A nanobody against the GntR-family regulator YhcF

A methionine at the very start of the target's chain was the most distinctive residue of this binding site, offering both a flexible, nonpolar side chain and accessible backbone. The target was YhcF, a DNA-binding transcriptional regulator of the GntR family from Actinomycetes, possibly represented here by a single domain. All structures and outcomes below were predicted by computation, and none was measured in an assay.

Target sequence: MITVHPNSGIPPYEQIRRQLQELIHTGQLLHGTRLPTVRRLAADLGLASNTVARAYRELESDGIVETRGRAGTIVAFSNDQARSDVEMAAADFAALTRRLGVQPTHAIQMVEIALREATA

Starting nanobody sequence: QVQLVESGGGLVQTGDSLRLSCAASGRTISSLNMGWFRQAPGKERELVAAIFRSGGRTYYADFAKGRFTISRDNAKNMLYLRMSSLKPEDTAVYYCAANADDDGQGNFIIVDYWGQGTQVTVSS

In silico complex, binder last:
């Protein structure tokens, strides 16, 4: 559920954008879920359609949602996709170490060093 | 056309368990996304738990995980929320909610139907 406070000092479109993004990142809205139409959500919130449309455009610009023609606006972000991308990169690394003859224990040490340097 | 009537609220002590019930009419609950929201004094209404039409997928807010269980009985057209290990912070009016999900939304961005609410008060 989205709640907009006109007197909060935050523009209504930004309030909508932030709340939808939070619902997506917390897993309340799953990847592939269809958002309400701009018109329907605007009517529910008592806001102009352009206000909701702006929020949807900003989420799309950030890759959080995607417009699919008649299917409407769909959640494009996935926590499972991010995990899958990391798993794929790890498989590629393992293949590289086998190809170059790097011992697994040394390969693990290389990853540990890289992770420590990335957090500096 | 959908009517939702909650029951089972009341005054309980910290650590107690309580089961809320929601009787739905007008549509089969298997055709709806169903959920429980709560509103504490001075706070906004928040989603507690949901059970979605497709596949029976469930969602729980972080504060509810491990303590609350949402379930439904399609034969009786009833939605339930079992709350255990209750805390004073759980004091709120609890609302049964439904979304028609005509477009396969699988979410509660818009709520189509609300119950009247049932008060839960947890004393220390």
């Amino acid at each position: 559920m989205i709640t907009v406070h006109p007197n909060s000092g935050i523009p209504p479109y930004e309030q909508i954008r932030r709340q939808l993004q939070e619902l997506i990142h917390t897993g309340q809205l799953l990847h592939g879920t269809r958002l309400p139409t701009v018109r329907r959500l605007a009517a529910d919130l008592g806001l102009a359609s352009n206000t909701v449309a702006r929020a949807y455009r900003e989420l799309e610009s950030d890759g959080i949602v995607e417009t699919r023609g008649r299917a409407g606006t769909i959640v494009a972000f996935s926590n499972d996709q991010a995990r899958s991308d990391v798993e794929m990169a790890a498989a590629d690394f393992a293949a590289l170490t086998r190809r170059l003859g790097v011992q697994p224990t040394h390969a693990i040490q290389m990853v540990e060093i890289a992770l420590r340097e990335a957090t500096a | 056309q959908v009517q939702l009537v909650e029951s089972g609220g009341g005054l309980v002590q910290t650590g107690d368990s309580l089961r809320l019930s929601c009787a739905a009419s007008g549509r089969t609950i298997s055709s709806l996304n169903m959920g429980w929201f709560r509103q504490a004094p001075g706070k906004e209404r928040e989603l507690v738990a949901a059970i979605f039409r497709s596949g029976g997928r469930t969602y729980y807010a972080d504060f509810a995980k491990g303590r609350f269980t949402i379930s439904r009985d399609n034969a009786k057209n009833m939605l339930y929320l079992r709350m255990s290990s209750l805390k004073p912070e759980d004091t709120a009016v609890y609302y049964c909610a439904a979304n028609a999900d005509d477009d396969g939304q699988g979410n509660f961005i818009i709520v189509d139907y609300w119950g009247q609410g049932t008060q839960v008060t947890v004393s220390s």

Residues are numbered sequentially along each chain, without an antibody numbering scheme. In the starting model, the target's Met1 lay against the nanobody's framework residues Phe37, Arg45 and Trp114. The nanobody's third binding loop, CDR3, reached across the target's Leu20, Leu29 and Pro36 to a helix carrying Arg40, while CDR2 met the loop containing Gln28 and Leu30. Each round changed the best nanobody so far, called the template, and was judged against it.

Round 1 changed Tyr59 to Arg in CDR2 and Gly104 to Tyr in CDR3, and the result was a large predicted loss. Tyr59 had rested against the target's Gln28, whereas Gly104 had no lasting contact. The variant could not be placed reliably on the target. Either removing an aromatic surface or stiffening a loop could have been responsible.

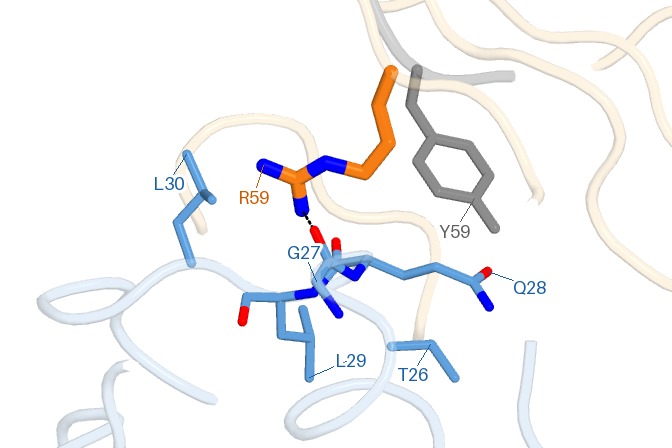
Tyr59 to Arg near the target's Thr26 to Leu30, with the old side chain gray, the new one orange and target residues blue. Only one of the repeated predictions is pictured each time, with dashes for its possible hydrogen bonds; only those that persist from model to model count as bonds in the text.

Round 2, Ile109 to Leu with Ile110 to Tyr, brought a large predicted loss. Ile109 had nestled against the target's Leu20, Leu29 and Pro36, and Ile110 against Pro36, Arg40, Leu41 and Asp44. No dependable binding arrangement remained. Leucine branches at a different carbon and tyrosine is much bulkier, so either might have spoiled a close fit.

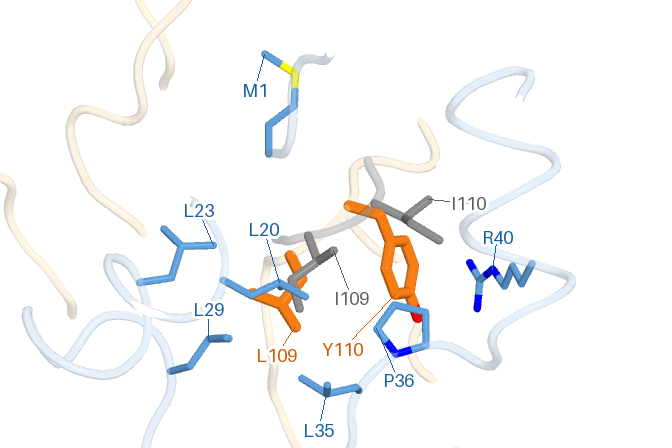
Ile109 to Leu and Ile110 to Tyr, overlaid on the template's pose near the target's Leu20, Leu29, Pro36 and Arg40.

In round 3, Tyr59 to Ser alone gave a large predicted loss, and the nanobody's position became uncertain. Serine keeps a hydroxyl group but lacks tyrosine's ring and reach, suggesting that a hydroxyl close to the backbone could not replace the packing against the target's Gln28.

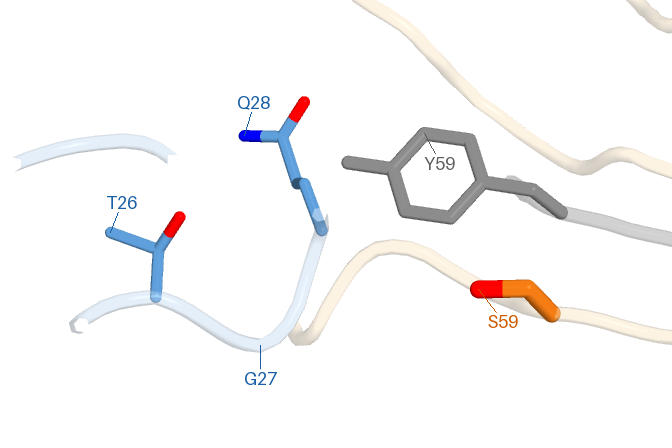
Tyr59 to Ser beside the target's Thr26, Gly27 and Gln28.

Round 4 combined Ile109 to Tyr with Ile110 to Thr, for a large predicted loss and no well-defined complex. Threonine retains isoleucine's branching but is smaller and more polar, and tyrosine adds both bulk and a hydroxyl. Both seemed ill suited to the nonpolar surface around the target's Pro36, although their effects could not be separated.

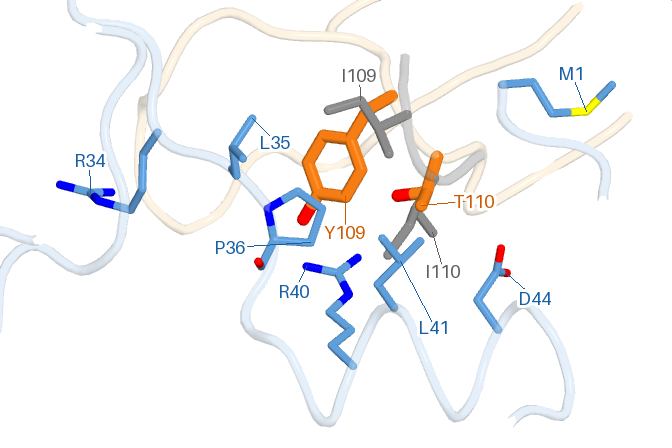
Ile109 to Tyr and Ile110 to Thr, overlaid on the template's pose near the target's Pro36, Arg40, Leu41 and Asp44.

Round 5 made Tyr59 to Arg by itself. The predicted loss was again large, with no reliable placement, so this change was sufficient without its partner from round 1. Neither a long, charged side chain nor a short, polar one had replaced tyrosine, which pointed to the value of a flat ring against the target's Gln28.

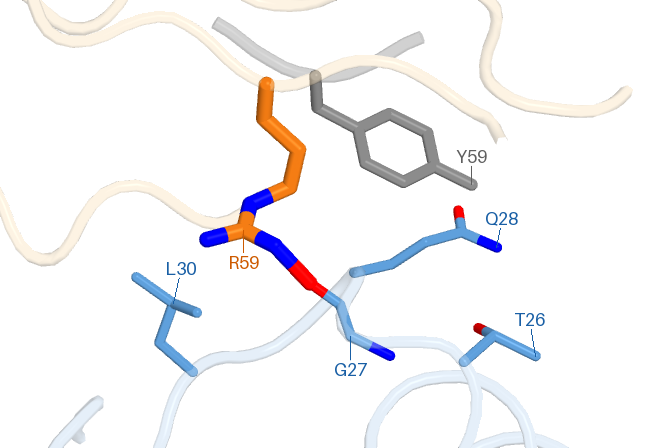
Tyr59 to Arg beside the target's Thr26, Gly27, Gln28 and Leu30.

Changing Asp112 to Arg in round 6 led to a large predicted loss. This CDR3 aspartate had formed a salt bridge with the target's Arg40, and the variant had no convincing position on the target. Reversing the charge probably turned an attraction into a repulsion.

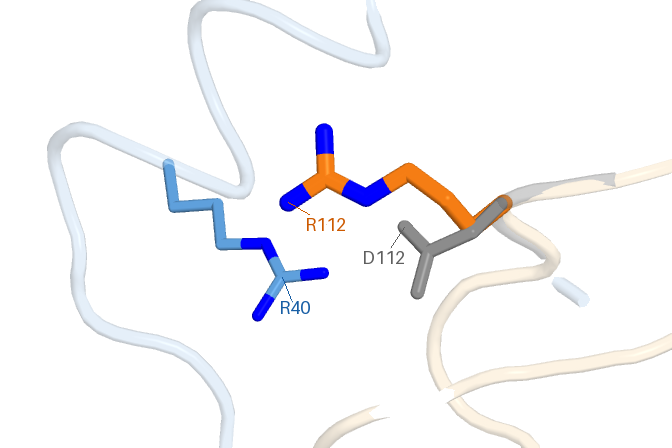
Asp112 to Arg, overlaid on the template's pose beside the target's Arg40.

Round 7 isolated Ile109 to Tyr, which produced a large predicted loss and left the complex unresolved. The space bounded by the target's Leu20, Leu29 and Pro36 had accommodated a compact aliphatic group and apparently could not take a phenolic ring. The starting design was still the template.

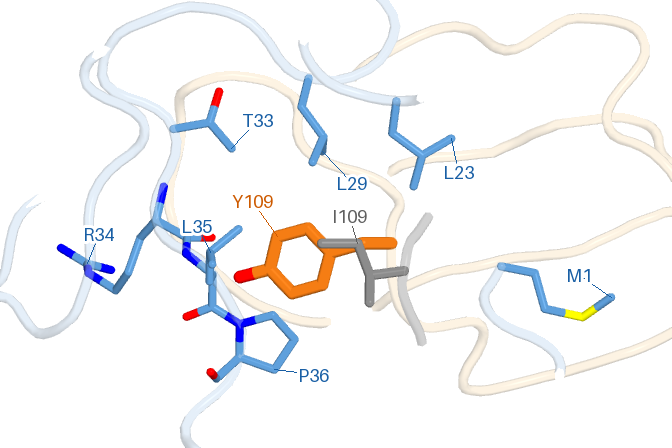
Ile109 to Tyr, overlaid on the template's pose near the target's Leu23, Leu29, Leu35 and Pro36.

Round 8 changed Asn33 to Asp in CDR1 and Ser54 to Pro in CDR2, yielding a predicted gain. Neither position touched the target consistently before or after, but the nanobody's Asp101 now lay against the target's Arg40 and formed a salt bridge with it. The added charge or the rigid proline may have shifted the loops, though the contacts did not reveal which mattered. Both changes entered the template.

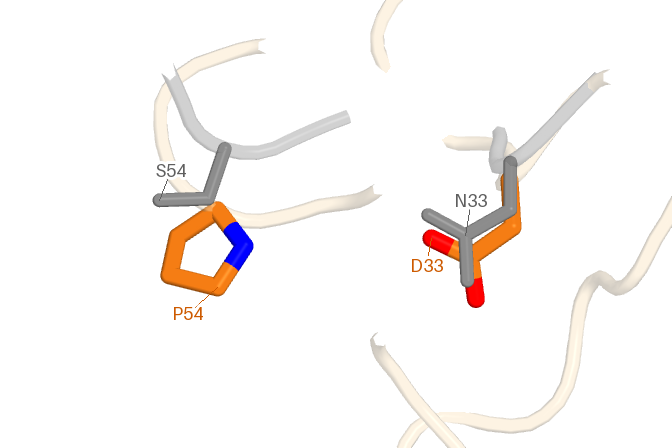
Asn33 to Asp and Ser54 to Pro, with no target residue near enough to be drawn.

In round 9, Arg57 to Glu together with Phe108 to Asn caused a large predicted loss. Arg57 in CDR2 had leaned on the target's Leu30, and the backbone of Phe108 had hydrogen-bonded to that of Met1. No trustworthy complex emerged. Glutamate offers less reach and the opposite charge, while asparagine removes a nonpolar group from CDR3; either could have contributed.

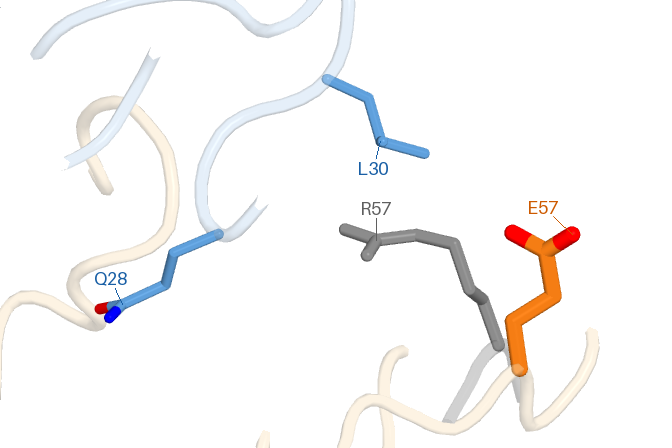
Arg57 to Glu, overlaid on the template's pose near the target's Gln28 and Leu30.

Round 10 paired Arg57 to Phe with Asn107 to Leu, and a large predicted loss followed, with the binding position undetermined. Besides Arg57's contact with the target's Leu30, the template had Asn107 lying against Leu29 and hydrogen-bonding to the backbone of Arg34. Neither new side chain can form conventional hydrogen bonds, so polar groups may have mattered despite the nearby leucines.

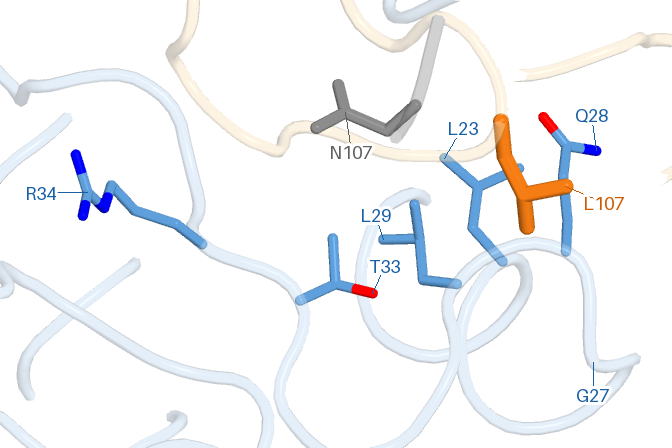
Asn107 to Leu, overlaid on the template's pose near the target's Leu29, Thr33 and Arg34.

Round 11 changed Arg53 to Trp in CDR2, at the cost of a large predicted loss. Arg53 had made no persistent contact, yet the variant could not be positioned with confidence. The contacts did not explain this, although a bulky ring might have disturbed the nanobody's own loops.

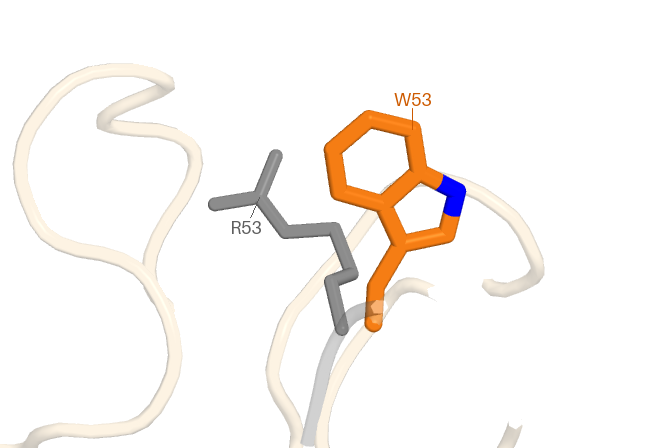
Arg53 to Trp, overlaid on the template's pose, with no target residue near enough to be drawn.

Phe108 to Tyr, in round 12, resulted in a large predicted loss. The template's hydrogen bond to the target's Met1 came from the backbone at this position, which tyrosine could also supply, but no settled complex was found. The added hydroxyl may have been too polar or too bulky for its surroundings.

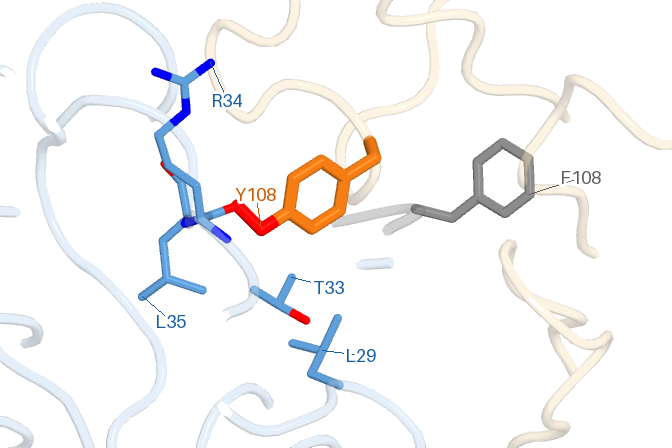
Phe108 to Tyr near the target's Leu29, Thr33, Arg34 and Leu35.

Round 13 changed Ile109 to Phe and also met a large predicted loss. In this template, Ile109 touched the target's Leu20, Leu29, Pro36 and Leu41 and shared a backbone hydrogen bond with Ile2; the variant had no reliable placement. Since phenylalanine lacks tyrosine's hydroxyl, the size and shape of the ring, more than polarity, seemed to be the common difficulty.

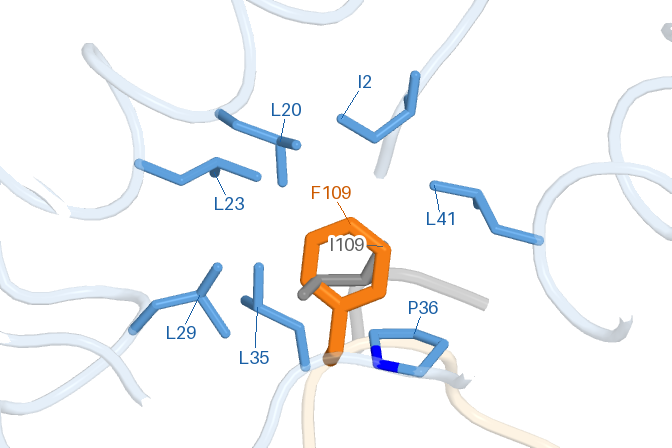
Ile109 to Phe among the target's Ile2, Leu20, Leu29, Pro36 and Leu41.

For round 14, Ile110 to Pro and Asp112 to Asn together gave a large predicted loss and no clear binding arrangement. Proline constrains the backbone and would probably cover less of the target's Pro36, Arg40, Leu41 and Asp44. Asparagine resembles aspartate in shape but lacks the charge for a salt bridge with Arg40. Their individual shares remained unknown.

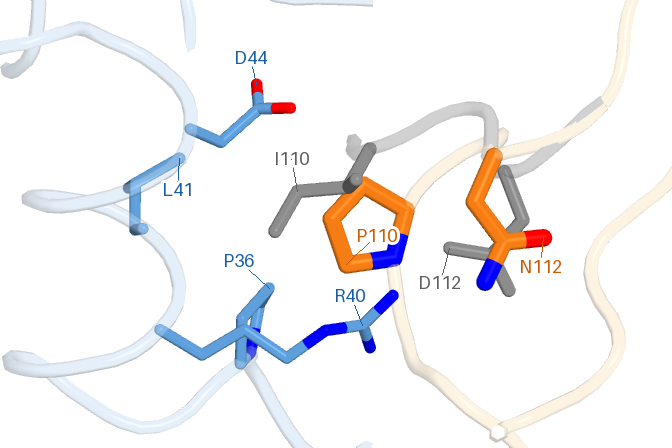
Ile110 to Pro and Asp112 to Asn, overlaid on the template's pose near the target's Pro36, Arg40, Leu41 and Asp44.

Round 15 introduced Gly106 to Ser and Asn107 to Tyr, and the outcome was a large predicted loss. Here a complex could still be described. Gly106 had grazed the target's Thr33, and serine brushed both Thr33 and Leu29. Tyr107 lay against Gln28 and Leu29 but lacked asparagine's hydrogen bond to the Arg34 backbone. The extra contact apparently did not compensate for the missing bond, for glycine's lost flexibility, or for both.

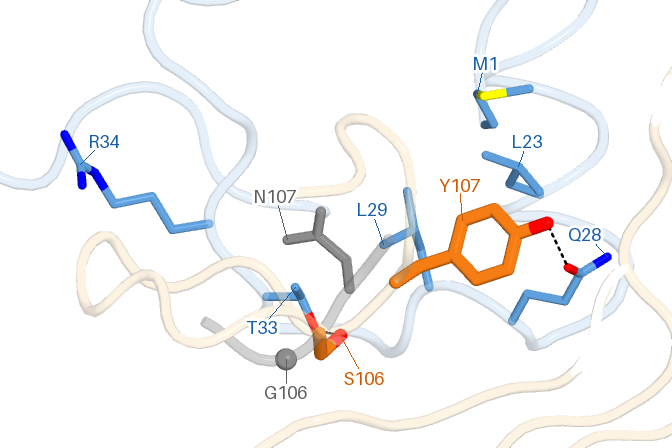
Asn107 to Tyr and Gly106 to Ser near the target's Gln28, Leu29, Thr33 and Arg34.

In round 16, Phe108 to Leu produced a predicted gain. The backbone hydrogen bond to the target's Met1 survived, and the other differences arose elsewhere. The nanobody's Phe37 gained packing against Met1, Glu44 against His5, and Phe52 against Gln28, while Asn107 lost its contact with Leu29 and Ile109 its backbone bond to Ile2. A smaller side chain that was still nonpolar may have let the framework settle closer to the target. Leu108 joined the template.

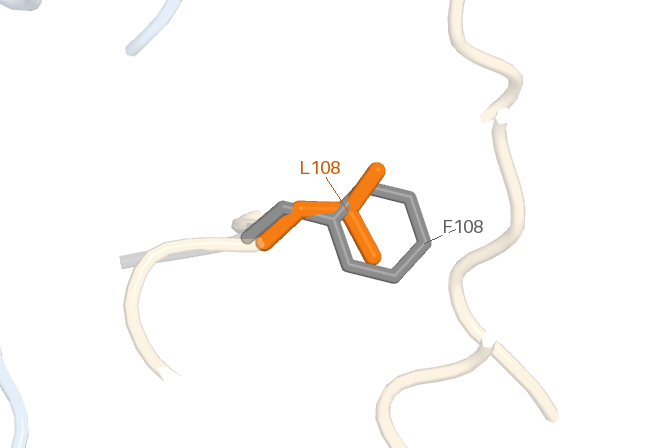
Phe108 to Leu, with no target residue near enough to be drawn.

Round 17 changed Leu108 to Ile, with a large predicted loss. The backbone bond to the target's Met1 gave way to glancing contacts with Met1 and Gln28. The nanobody's Asn107 regained a bond to the Arg34 backbone and Ile109 picked up contact with Ile2, but Glu44 lost its packing on His5, Phe52 its packing on Gln28, and Arg57 its hydrogen bond to the Gly27 backbone. Because the two side chains are isomers, isoleucine's branch next to the backbone was the likely cause.

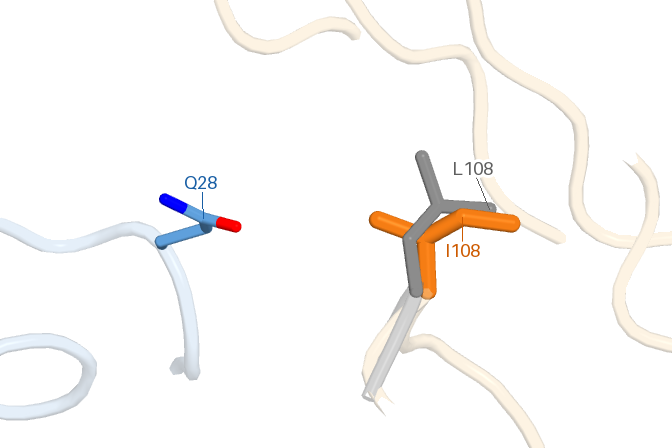
Leu108 to Ile beside the target's Gln28.

The best design was therefore the template from round 16, carrying Asn33 to Asp, Ser54 to Pro and Phe108 to Leu. It showed a large predicted gain over the start, and its interface was modelled with confidence.

Final nanobody sequence: QVQLVESGGGLVQTGDSLRLSCAASGRTISSLDMGWFRQAPGKERELVAAIFRPGGRTYYADFAKGRFTISRDNAKNMLYLRMSSLKPEDTAVYYCAANADDDGQGNLIIVDYWGQGTQVTVSS

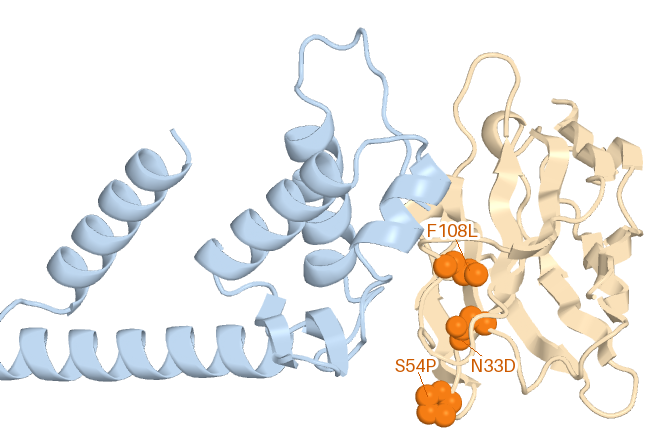
The whole final complex, with the target pale blue, the nanobody pale orange and the side chains that differ from the start as orange spheres.

For this target, the predictions favored compact aliphatic side chains at the center of CDR3. Ile109 fitted the target's Leu20, Leu29 and Pro36, where aromatic rings were disfavored. Ile110 covered Pro36 and the adjoining helix, although it was never changed alone. Position 108 did best with leucine, which kept the backbone bond to the target's Met1 while the nanobody's Phe37, Arg45 and Trp114 packed against that methionine. Phenylalanine served less well at 108, and tyrosine and isoleucine were strongly disfavored.

Around this center, the models favored acidic side chains at nanobody positions 101 and 112 facing the target's Arg40, with no positive charge at 112. On the target's Thr26 to Leu30 loop, they favored Tyr59 over serine or arginine, with its ring against the loop and a hydrogen bond to Thr26. Arg57 bonded to the backbone of the same loop, though it and Asn107 were only replaced alongside other changes. Away from the contacts, the predictions supported keeping Asp33 and Pro54 as a pair and avoiding tryptophan at position 53.